Target: a multidrug transporter from Ruminococcus.

Target sequence: MLQKNDIIKNRQEERIKWIFQRKVGTYLKKLLPKWQETYMERLIKEYISLLNEEKLASEKFWELEKRINKDKRSPGVIVPYRKSDVMMILLKLINDSVITFDDLDEFSDNIKGSLKFITGADQAYQEQGDVTK

Starting binder sequence: NSRLEEAGEALIDFLESLARYLERKLREIEGLSPEAREEEEEFFREERGTYLRAARRAAARFRRLLAAQ

Structure prediction before any mutation:
Amino acid sequence: MLQKNDIIKNRQEERIKWIFQRKVGTYLKKLLPKWQETYMERLIKEYISLLNEEKLASEKFWELEKRINKDKRSPGVIVPYRKSDVMMILLKLINDSVITFDDLDEFSDNIKGSLKFITGADQAYQEQGDVTK
Amino acid sequence: NSRLEEAGEALIDFLESLARYLERKLREIEGLSPEAREEEEEFFREERGTYLRAARRAAARFRRLLAAQ
């Protein structure tokens, strides 16, 4: 009796998680190109600033090449899209400052809360805000 | 308590996602030509280190929540 009800409840919970993960993945797939374009606009501004520095042309050339090689590893520039990687993609986008938590308004409070806990954003006020309090 | 439960779930979900991600990255690197492998291995070690440190910090935060109960 309890075993049957527990099995039904577990299957319901698994179905809800699957639907939720699929919805989050679909939404990420739609938004990611927009975030990437905005992020690469910011990168282009940084590259222009780099190229305007008072340095030898050759130094700036190789610094730019090194910078592009580094930046293209960010999911804000390019990432193989896999729905199983949604959590890691979002986390890396936040860590790279491609997006902020404000960009996640369409995502559930549970996802946002999880990301805030893992990144420490919900505790950032404690270390920085405790200094000001 | 709800805050403790939420933090525990976040930590577990993160660790599961990280494990799947790292396992896949290792398999992808094993499939590379020797010429391509060294740079990808270095990037992998740096990325793994970054997220393992994040996991340790989150675990420490979780322990503090547990103690504060």
């Amino acid at each position: 009796m309890l075993q049957k009800n527990d099995i039904i409840k577990n299957r319901q919970e698994e179905r809800i998680k699957w639907i939720f993960q699929r919805k989050v993945g679909t939404y990420l797939k739609k938004l990611l190109p927009k975030w990437q374009e905005t992020y690469m606009e910011r990168l282009i501004k940084e590259y222009i600033s780099l190229l305007n520095e008072e340095k030898l042309a050759s130094e700036k050339f190789w610094e730019l090449e090194k910078r592009i090689n580094k930046d293209k590893r960010s999911p804000g520039v390019i990432v193989p899209y896999r729905k199983s990687d949604v959590m890691m993609i979002l986390l890396k986008l936040i860590n790279d400052s491609v997006i902020t938590f404000d960009d996640l308004d369409e995502f559930s409070d549970n996802i946002k809360g999880s990301l805030k806990f893992i990144t420490g954003a919900d505790q950032a006020y404690q270390e920085q805000g405790d200094v000001t309090k | 308590n709800s805050r403790l439960e939420e933090a525990g779930e976040a930590l577990i979900d993160f660790l599961e996602s990280l494990a799947r991600y790292l396992e896949r990255k290792l398999r992808e690197i094993e499939g590379l030509s020797p010429e391509a492998r060294e740079e990808e291995e270095e990037f992998f070690r740096e990325e793994r280190g970054t997220y393992l440190r994040a996991a340790r910090r989150a675990a420490a935060r979780f322990r503090r929540l547990l103690a504060a109960q």

Every structure here, and every gain, loss or neutral result, is a computational estimate, not a measurement.

## Trial 1: Y21A + F43L

Here Y21A + F43L is examined. Binding to the target is predicted to be diminished by it. On the binder's helix 1, Y21 lies against target M88; A21 is left with only a slight contact to target D85. On helix 2, L43 still rests against target R73, as F43 does. Binder R20 gains a salt bridge with D85, while R24 loses its packing against target R82. The likeliest cost is the missing aromatic bulk at M88, though the edits are not separated. The starting design stays the current lead.

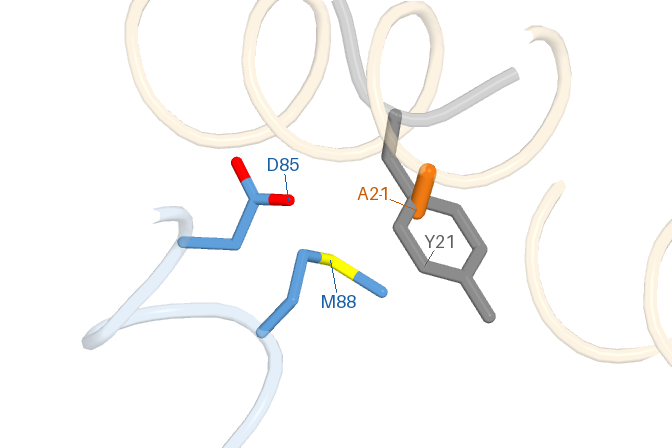
Close-up of Y21A, with the old side chain gray, the new one orange and target residues D85 and M88 blue. Dashes in these pictures mark polar contacts in a single prediction; the description keeps to bonds found in a majority of the models.

## Trial 2: E47Y + R61F

The binder bearing E47Y + R61F is predicted to engage the target far less tightly than the current lead does. Both positions are on helix 2. In the lead, E47 just reaches target K92, while R61 lies along target F117 and Q123 and its side chain hydrogen-bonds to the backbone of F117. The model settles on no reliable placement for the variant, so its new contacts cannot be read. Phenylalanine cannot make R61's hydrogen bond, which may contribute. The lead is unchanged.

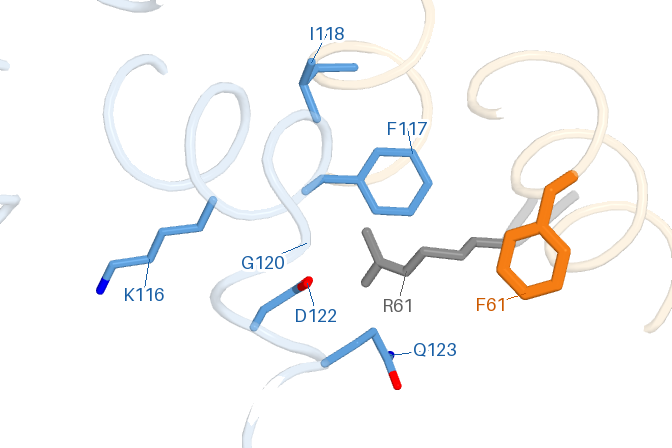
Close-up of R61F, laid onto the earlier design's pose, near target K116, F117, I118, G120, D122 and Q123.

## Trial 3: A7L + R61Y

A7L + R61Y binding outlook: likely neutral, by prediction. On helix 1, L7 keeps A7's contact with target F117. On helix 2, Y61 also stays against F117 but exchanges Q123 for target Q126 and gives up the hydrogen bond to the F117 backbone. The binder shifts on the target, R57 gains a hydrogen bond to the backbone of T119, and A58 now meets F117. These new contacts may offset the lost one. With no predicted gain, neither edit is carried forward.

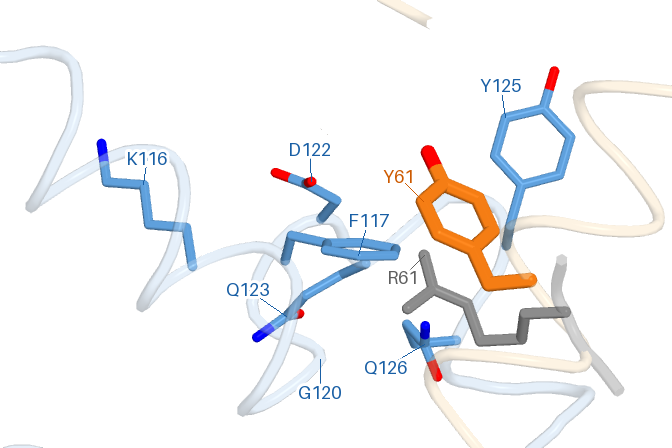
Close-up of R61Y, with target K116, F117, G120, D122, Q123, Y125 and Q126.

## Trial 4: L18F + E28Q

With L18F + E28Q, the predicted hold of the binder on the target loosens. Both edits are on helix 1. F18 covers target M88 just as L18 does, so that contact offers no explanation. E28 has a slight contact with target R82 that Q28 does not keep, and R24 also loses its packing against R82. Removing a negative charge near a positive target residue may hurt, but the pair leaves this open. The lead stays as it is.

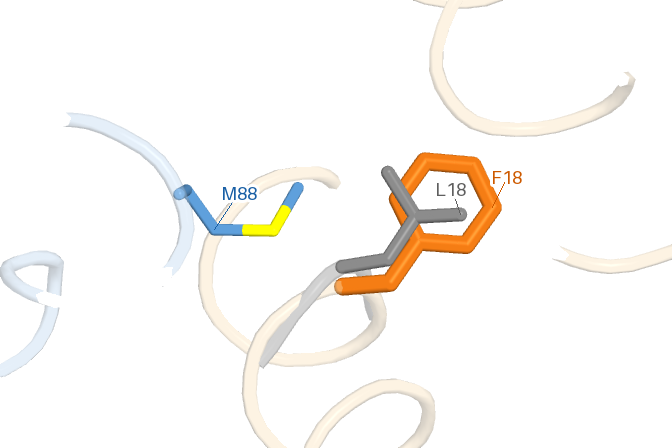
Close-up of L18F beside target M88.

## Trial 5: E28L + L65F

Entry note: the E28L + L65F variant of this binder is predicted to bind the target less tightly than the current lead. L28, on helix 1, loses the slight contact with target R82. F65, near the end of helix 2, loses a similarly slight one with target F117. Several contacts appear elsewhere: T50 with N95, F62 with F117, and a hydrogen bond from Y51 to the M88 backbone. Y21, however, no longer rests against M88, a loss that may outweigh them. The lead stands.

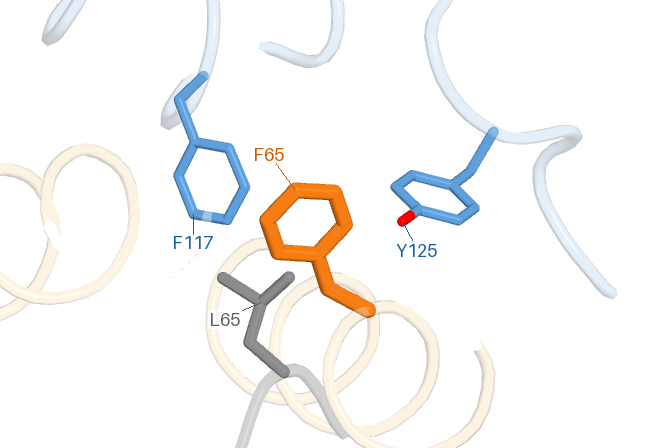
Close-up of L65F, with target F117 and Y125.

## Trial 6: R3F + F43M + F62G

With R3F + F43M + F62G, this binder is expected to grip the target worse. Position 3, early in helix 1, has no steady target contact before or after. On helix 2, M43 remains against target R73, and G62 keeps the same slight contact with target F117 that F62 has. The contacts therefore do not explain the predicted loss, and none of the three edits can be singled out. The lead is kept.

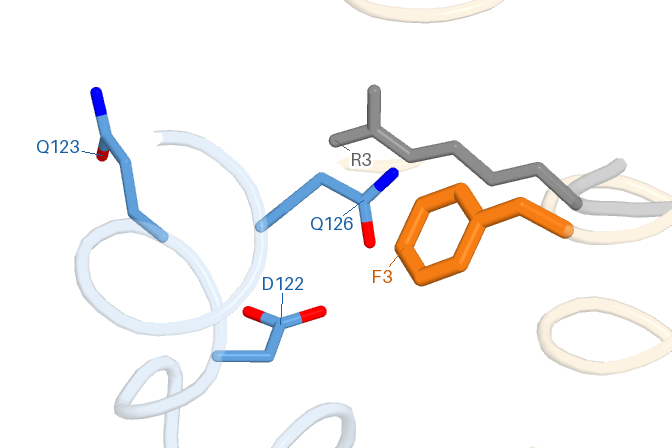
Close-up of R3F, with target D122, Q123 and Q126.

## Trial 7: L11E + R24W + F43Y

Here L11E + R24W + F43Y is examined. Binding to the target is predicted to be diminished by it. On helix 1, E11 keeps only L11's slight contact with target I118, and W24 lies against target P80 and R82 but gives up R24's salt bridge with D85. On helix 2, Y43 touches target K70 as well as R73. One possible reason is the charged E11 beside nonpolar I118, but three edits change at once. None is kept.

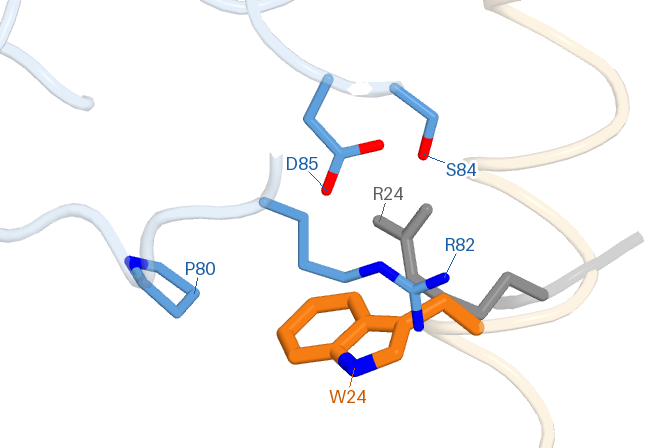
Close-up of R24W, with target P80, R82, S84 and D85.

## Trial 8: R24K + F62L

The binder bearing R24K + F62L is predicted to engage the target about as tightly as the current lead does. R24, on helix 1, forms a salt bridge with target D85 while also sitting close to the like-charged R82. K24 loses both and only grazes target S84. On helix 2, L62 keeps F62's slight contact with target F117. The result suggests that R24's salt bridge contributes little net benefit, unless F62L is compensating. The lead does not change.

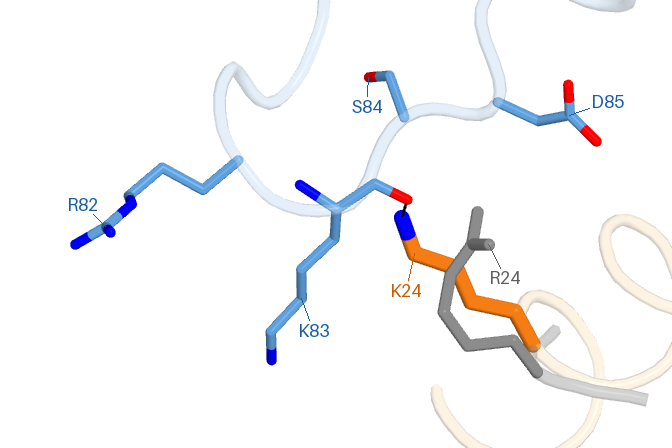
Close-up of R24K, with target R82, K83, S84 and D85.

## Trial 9: S17T + E40M

S17T + E40M binding outlook: likely negative, by prediction. On helix 1, T17 stays against target M88, as S17 does. On helix 2, E40 forms a salt bridge with target R73, whereas M40 has no steady contact. Elsewhere E46 pairs with target K92 but comes close to the like-charged D96, and T50 also meets K92. Loss of the negative charge facing R73 is a plausible cause. Both edits are dropped.

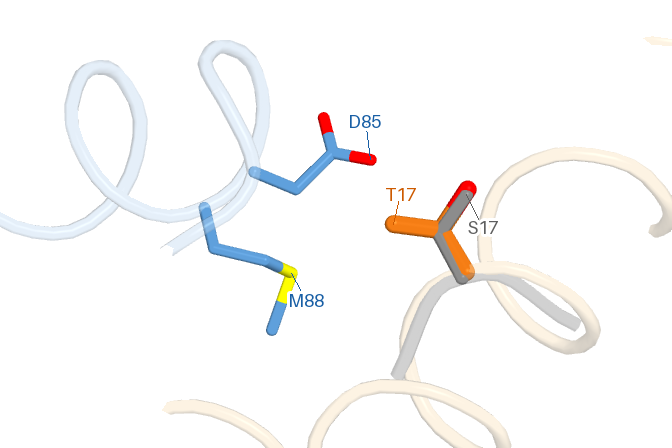
Close-up of S17T, with the old binder laid onto the new pose, near target D85 and M88.

## Trial 10: E6F + E16V

With E6F + E16V, the predicted hold of the binder on the target tightens. Both edits are on helix 1. E6 has no steady target contact, but F6 lies against target N110, G113 and S114. Position 16 has none before or after. The new aromatic surface at position 6 is the likelier source of the gain, although E16V is not tested apart from it. Both edits carry forward, and this variant becomes the current lead.

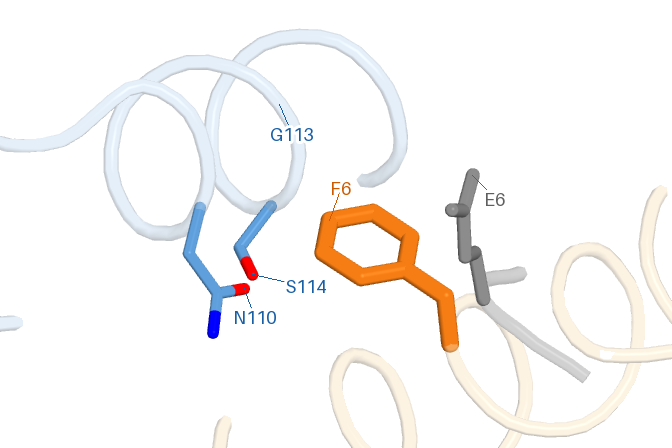
Close-up of E6F against target N110, G113 and S114.

## Trial 11: A58K + F62H

Entry note: the A58K + F62H variant of this binder is predicted to bind the target far less tightly than the current lead. Both edits are on helix 2. A58 sits against target I118; K58 touches I118 and F117. H62 loses F62's slight contact with F117, and R61 loses its hydrogen bond to the F117 backbone. A long, charged lysine probably suits this nonpolar spot poorly, despite its extra contact. The lead with F6 and V16 remains.

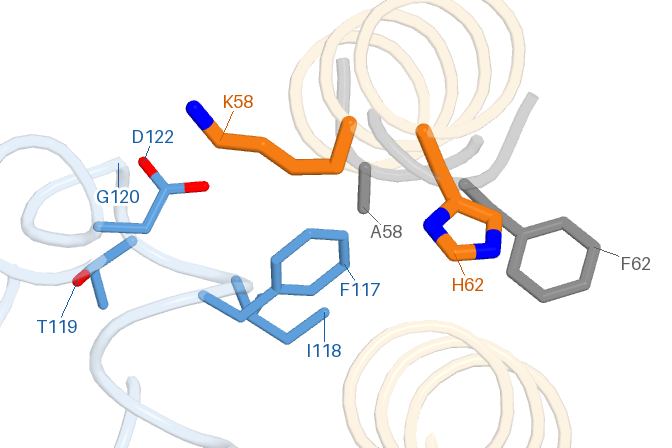
Close-up of A58K and F62H, with target F117, I118, T119, G120 and D122.

## Trial 12: R20Q + Y21H

With R20Q + Y21H, this binder is expected to grip the target worse. Both edits are on helix 1, where position 20 has no steady target contact before or after. In this lead, Y21 rests against target M88 and hydrogen-bonds to K92. H21 keeps the hydrogen bond but lies against K92 instead of M88. E39 also loses its salt bridge with target R73. Histidine is smaller and more polar than tyrosine, so it may serve M88 less well. The lead holds.

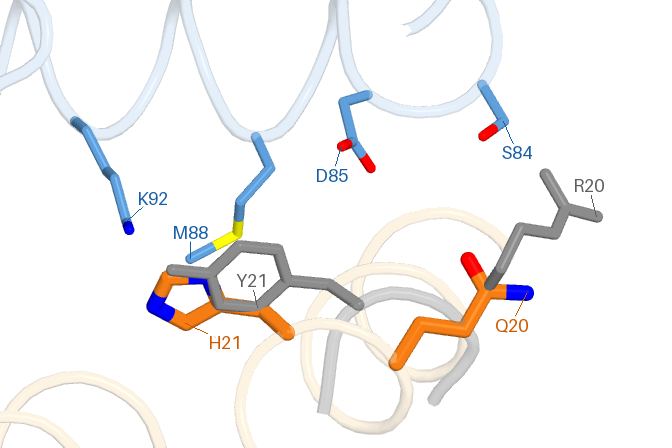
Close-up of Y21H and R20Q, with target S84, D85, M88 and K92.

## Trial 13: S17T + L18Q

Here S17T + L18Q is examined. Binding to the target is predicted to be diminished by it. These are neighbors on helix 1. T17 keeps S17's contact with target M88, but Q18 has only a slight hold on M88 where L18 rests firmly. A polar side chain in place of a nonpolar one beside methionine is a reasonable explanation, though S17T may contribute. Neither edit is retained.

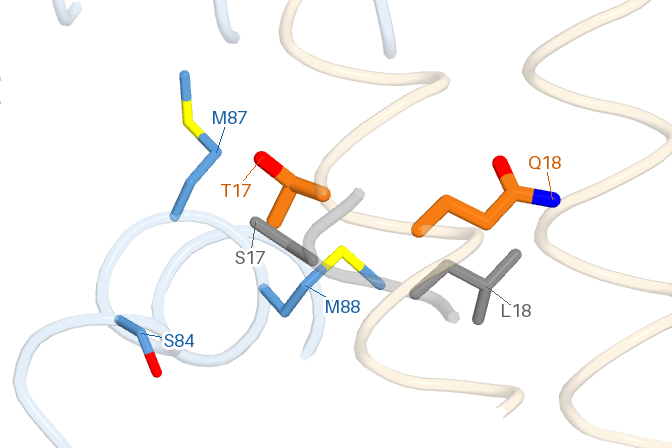
Close-up of S17T and L18Q, with target S84, M87 and M88.

## Trial 14: A10M + R20A

The binder bearing A10M + R20A is predicted to engage the target less tightly than the current lead does. Both edits are on helix 1. M10 keeps A10's contact with target S114 and adds F117, while position 20 again has no steady contact. Y21 gains D85, and Y51 gains a hydrogen bond to the M88 backbone. But F6 loses S114 and S17 loses M88. The larger methionine may crowd its neighbors. The lead is unaltered.

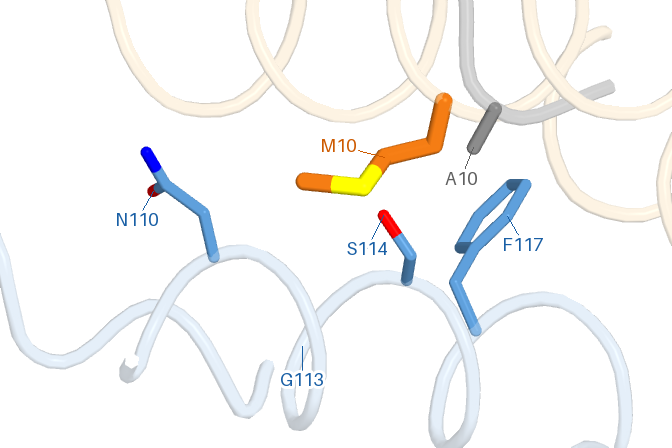
Close-up of A10M, with target N110, G113, S114 and F117.

## Trial 15: F43H + E47I

F43H + E47I binding outlook: likely positive, by prediction. Both edits are on helix 2. H43 rests against target R73, as F43 does. E47 forms a salt bridge with target K92 in this lead; I47 gives that up and lies against K92 instead. Losing a salt bridge would not by itself suggest improvement, and the contacts do not explain the gain. Both edits join F6 and V16 in the new current lead.

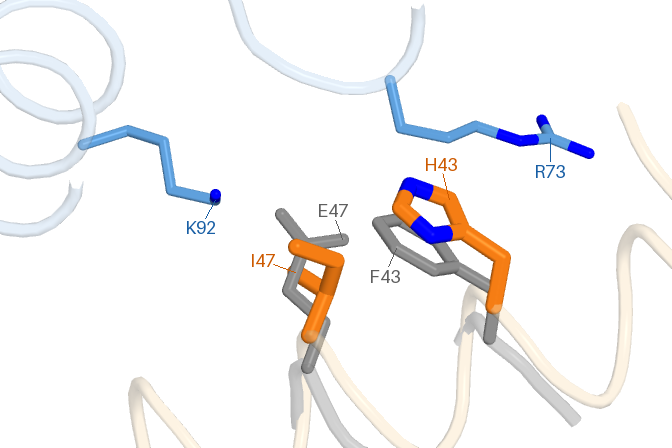
Close-up of F43H and E47I, with target R73 and K92.

## Trial 16: Y51W + A54V + F62Y

With Y51W + A54V + F62Y, the predicted hold of the binder on the target tightens. All three edits are on helix 2. Y51 touches target M88 and K92; W51 covers those and also L91 and N95. V54 rests firmly against target I118, which A54 only brushes. Y62 keeps a slight contact with F117, and D13 gains one with W18. Larger nonpolar surfaces at 51 and 54 probably help, but their shares are unknown. All three edits carry forward in the new lead.

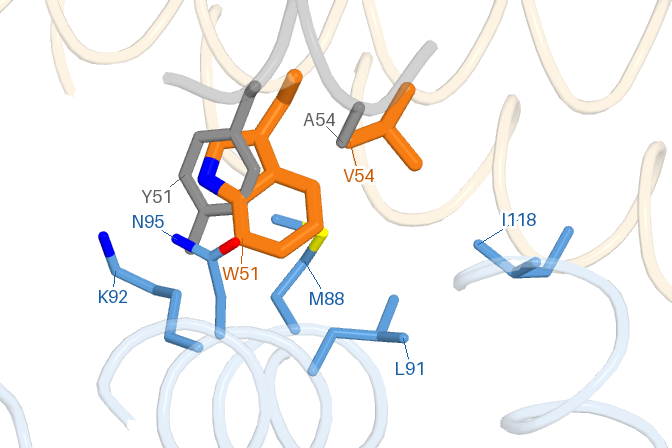
Close-up of Y51W and A54V, with target M88, L91, K92, N95 and I118.

## Trial 17: E9F + F14W

Entry note: the E9F + F14W variant of this binder is predicted to bind the target less tightly than the current lead. Both edits are on helix 1. F9 gains target I16, K17 and F20, and W14 keeps all of F14's contacts: M87, M88, L91 and I118. Yet the binder shifts. Y62 and L65 gain F117, while F6 loses G113 and S114 and A10 loses S114. The added bulk may disturb an arrangement that already fits. The lead stays.

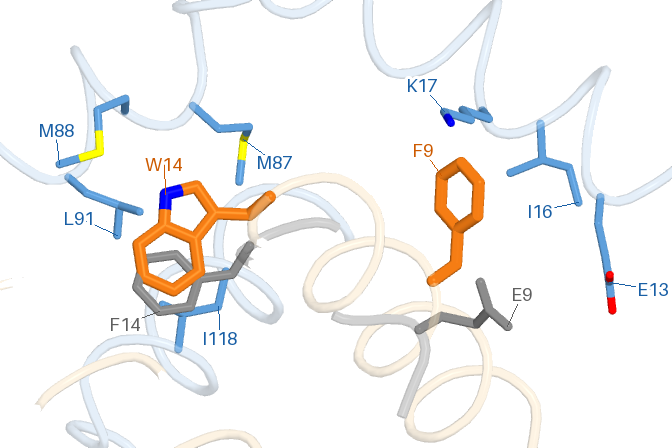
Close-up of F14W and E9F, with target E13, I16, K17, M87, M88, L91 and I118.

## Trial 18: L18Q + R64Y

With L18Q + R64Y, this binder is expected to grip the target far worse. On helix 1, L18 rests against target M88; on helix 2, R64 has no steady target contact. The variant gets no reliable modelled placement, so its contacts cannot be compared. Swapping nonpolar leucine for polar glutamine at M88 may be part of the cause, but R64Y could matter too. Both edits are set aside.

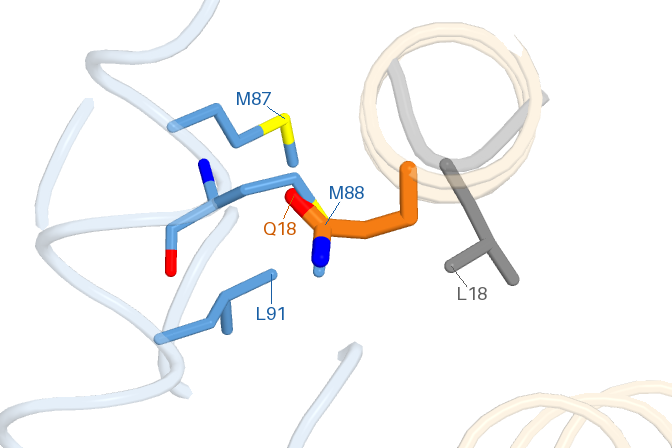
Close-up of L18Q, laid onto the earlier design's pose, near target M87, M88 and L91.

## Trial 19: A10G + E40H

Here A10G + E40H is examined. Binding to the target is predicted to be diminished by it. On helix 1, G10 has only slight contacts with target M87, S114 and I118, where A10 rests against S114. On helix 2, H40 loses E40's salt bridge with target R73. F6 also loses S114. R3 and R61 gain salt bridges with target D122, and L11 gains I118, evidently without making up the difference. Losing the negative charge opposite R73 may be one cause. The lead is kept.

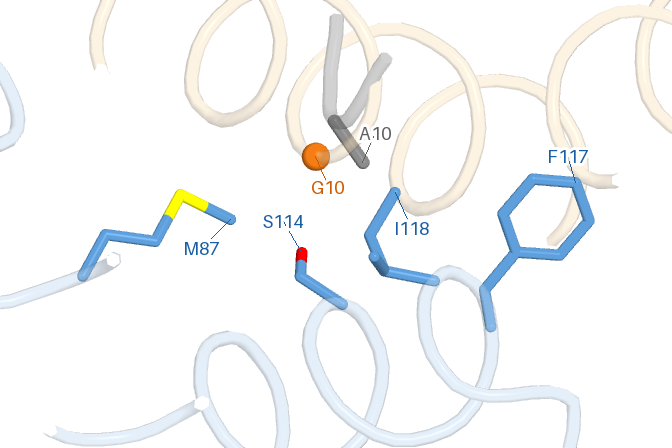
Close-up of A10G, with target M87, S114, F117 and I118.

## The final design

The overall best is the variant from trial 16, carrying E6F, E16V, F43H, E47I, Y51W, A54V and F62Y. It is predicted to bind far better than the starting design.

Final binder sequence: NSRLEFAGEALIDFLVSLARYLERKLREIEGLSPEAREEEEEHFREIRGTWLRVARRAAARYRRLLAAQ

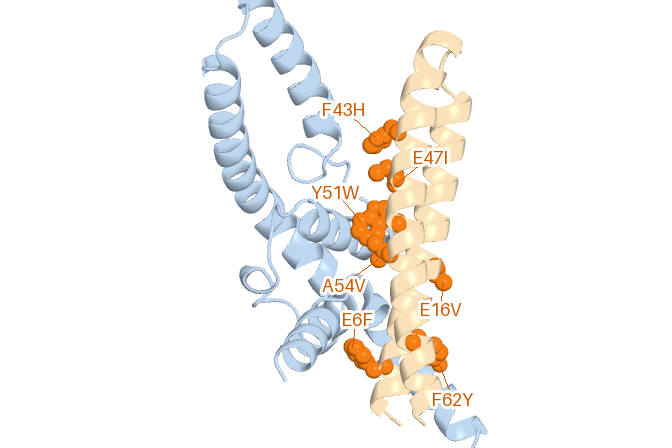
The whole final complex, with the target pale blue, the binder pale orange and the side chains that differ from the start shown as orange spheres.

## What this target wants from a binder

No edit was tested alone, so these lessons are what the predictions favor, not settled rules.

The core is nonpolar. Target M88, L91 and I118 favor F14, L18 and Y21 on the binder's helix 1, with W51 and V54 on helix 2. Every variant that changes 14, 18 or 21 is predicted to be worse, including ones with aromatic replacements. Keep those residues, and be especially wary of glutamine at 18.

At the N110, G113 and S114 patch, favor an aromatic at position 6 and a small alanine at 10. Both methionine and glycine at 10 come with predicted losses. Alanine also looks sensible at 58, where the lysine variant fares far worse.

For charge, keep E40 facing target R73; both variants that remove it are predicted to weaken binding. Salt bridges are not all equal, however: R24 can become lysine at no clear predicted cost, and E47 gives way to isoleucine in a variant predicted to improve. At 43, histidine appears in a better variant, while leucine, methionine and tyrosine appear in worse ones, for reasons the contacts do not show.

At 61, arginine is a sound default. Tyrosine appears in a neutral variant and phenylalanine in a far worse one, so a polar group may matter there.

Above all, avoid judging an edit by the contacts it adds. Several variants gain contacts and are still predicted to bind worse, often when F6 or Y21 loses its place.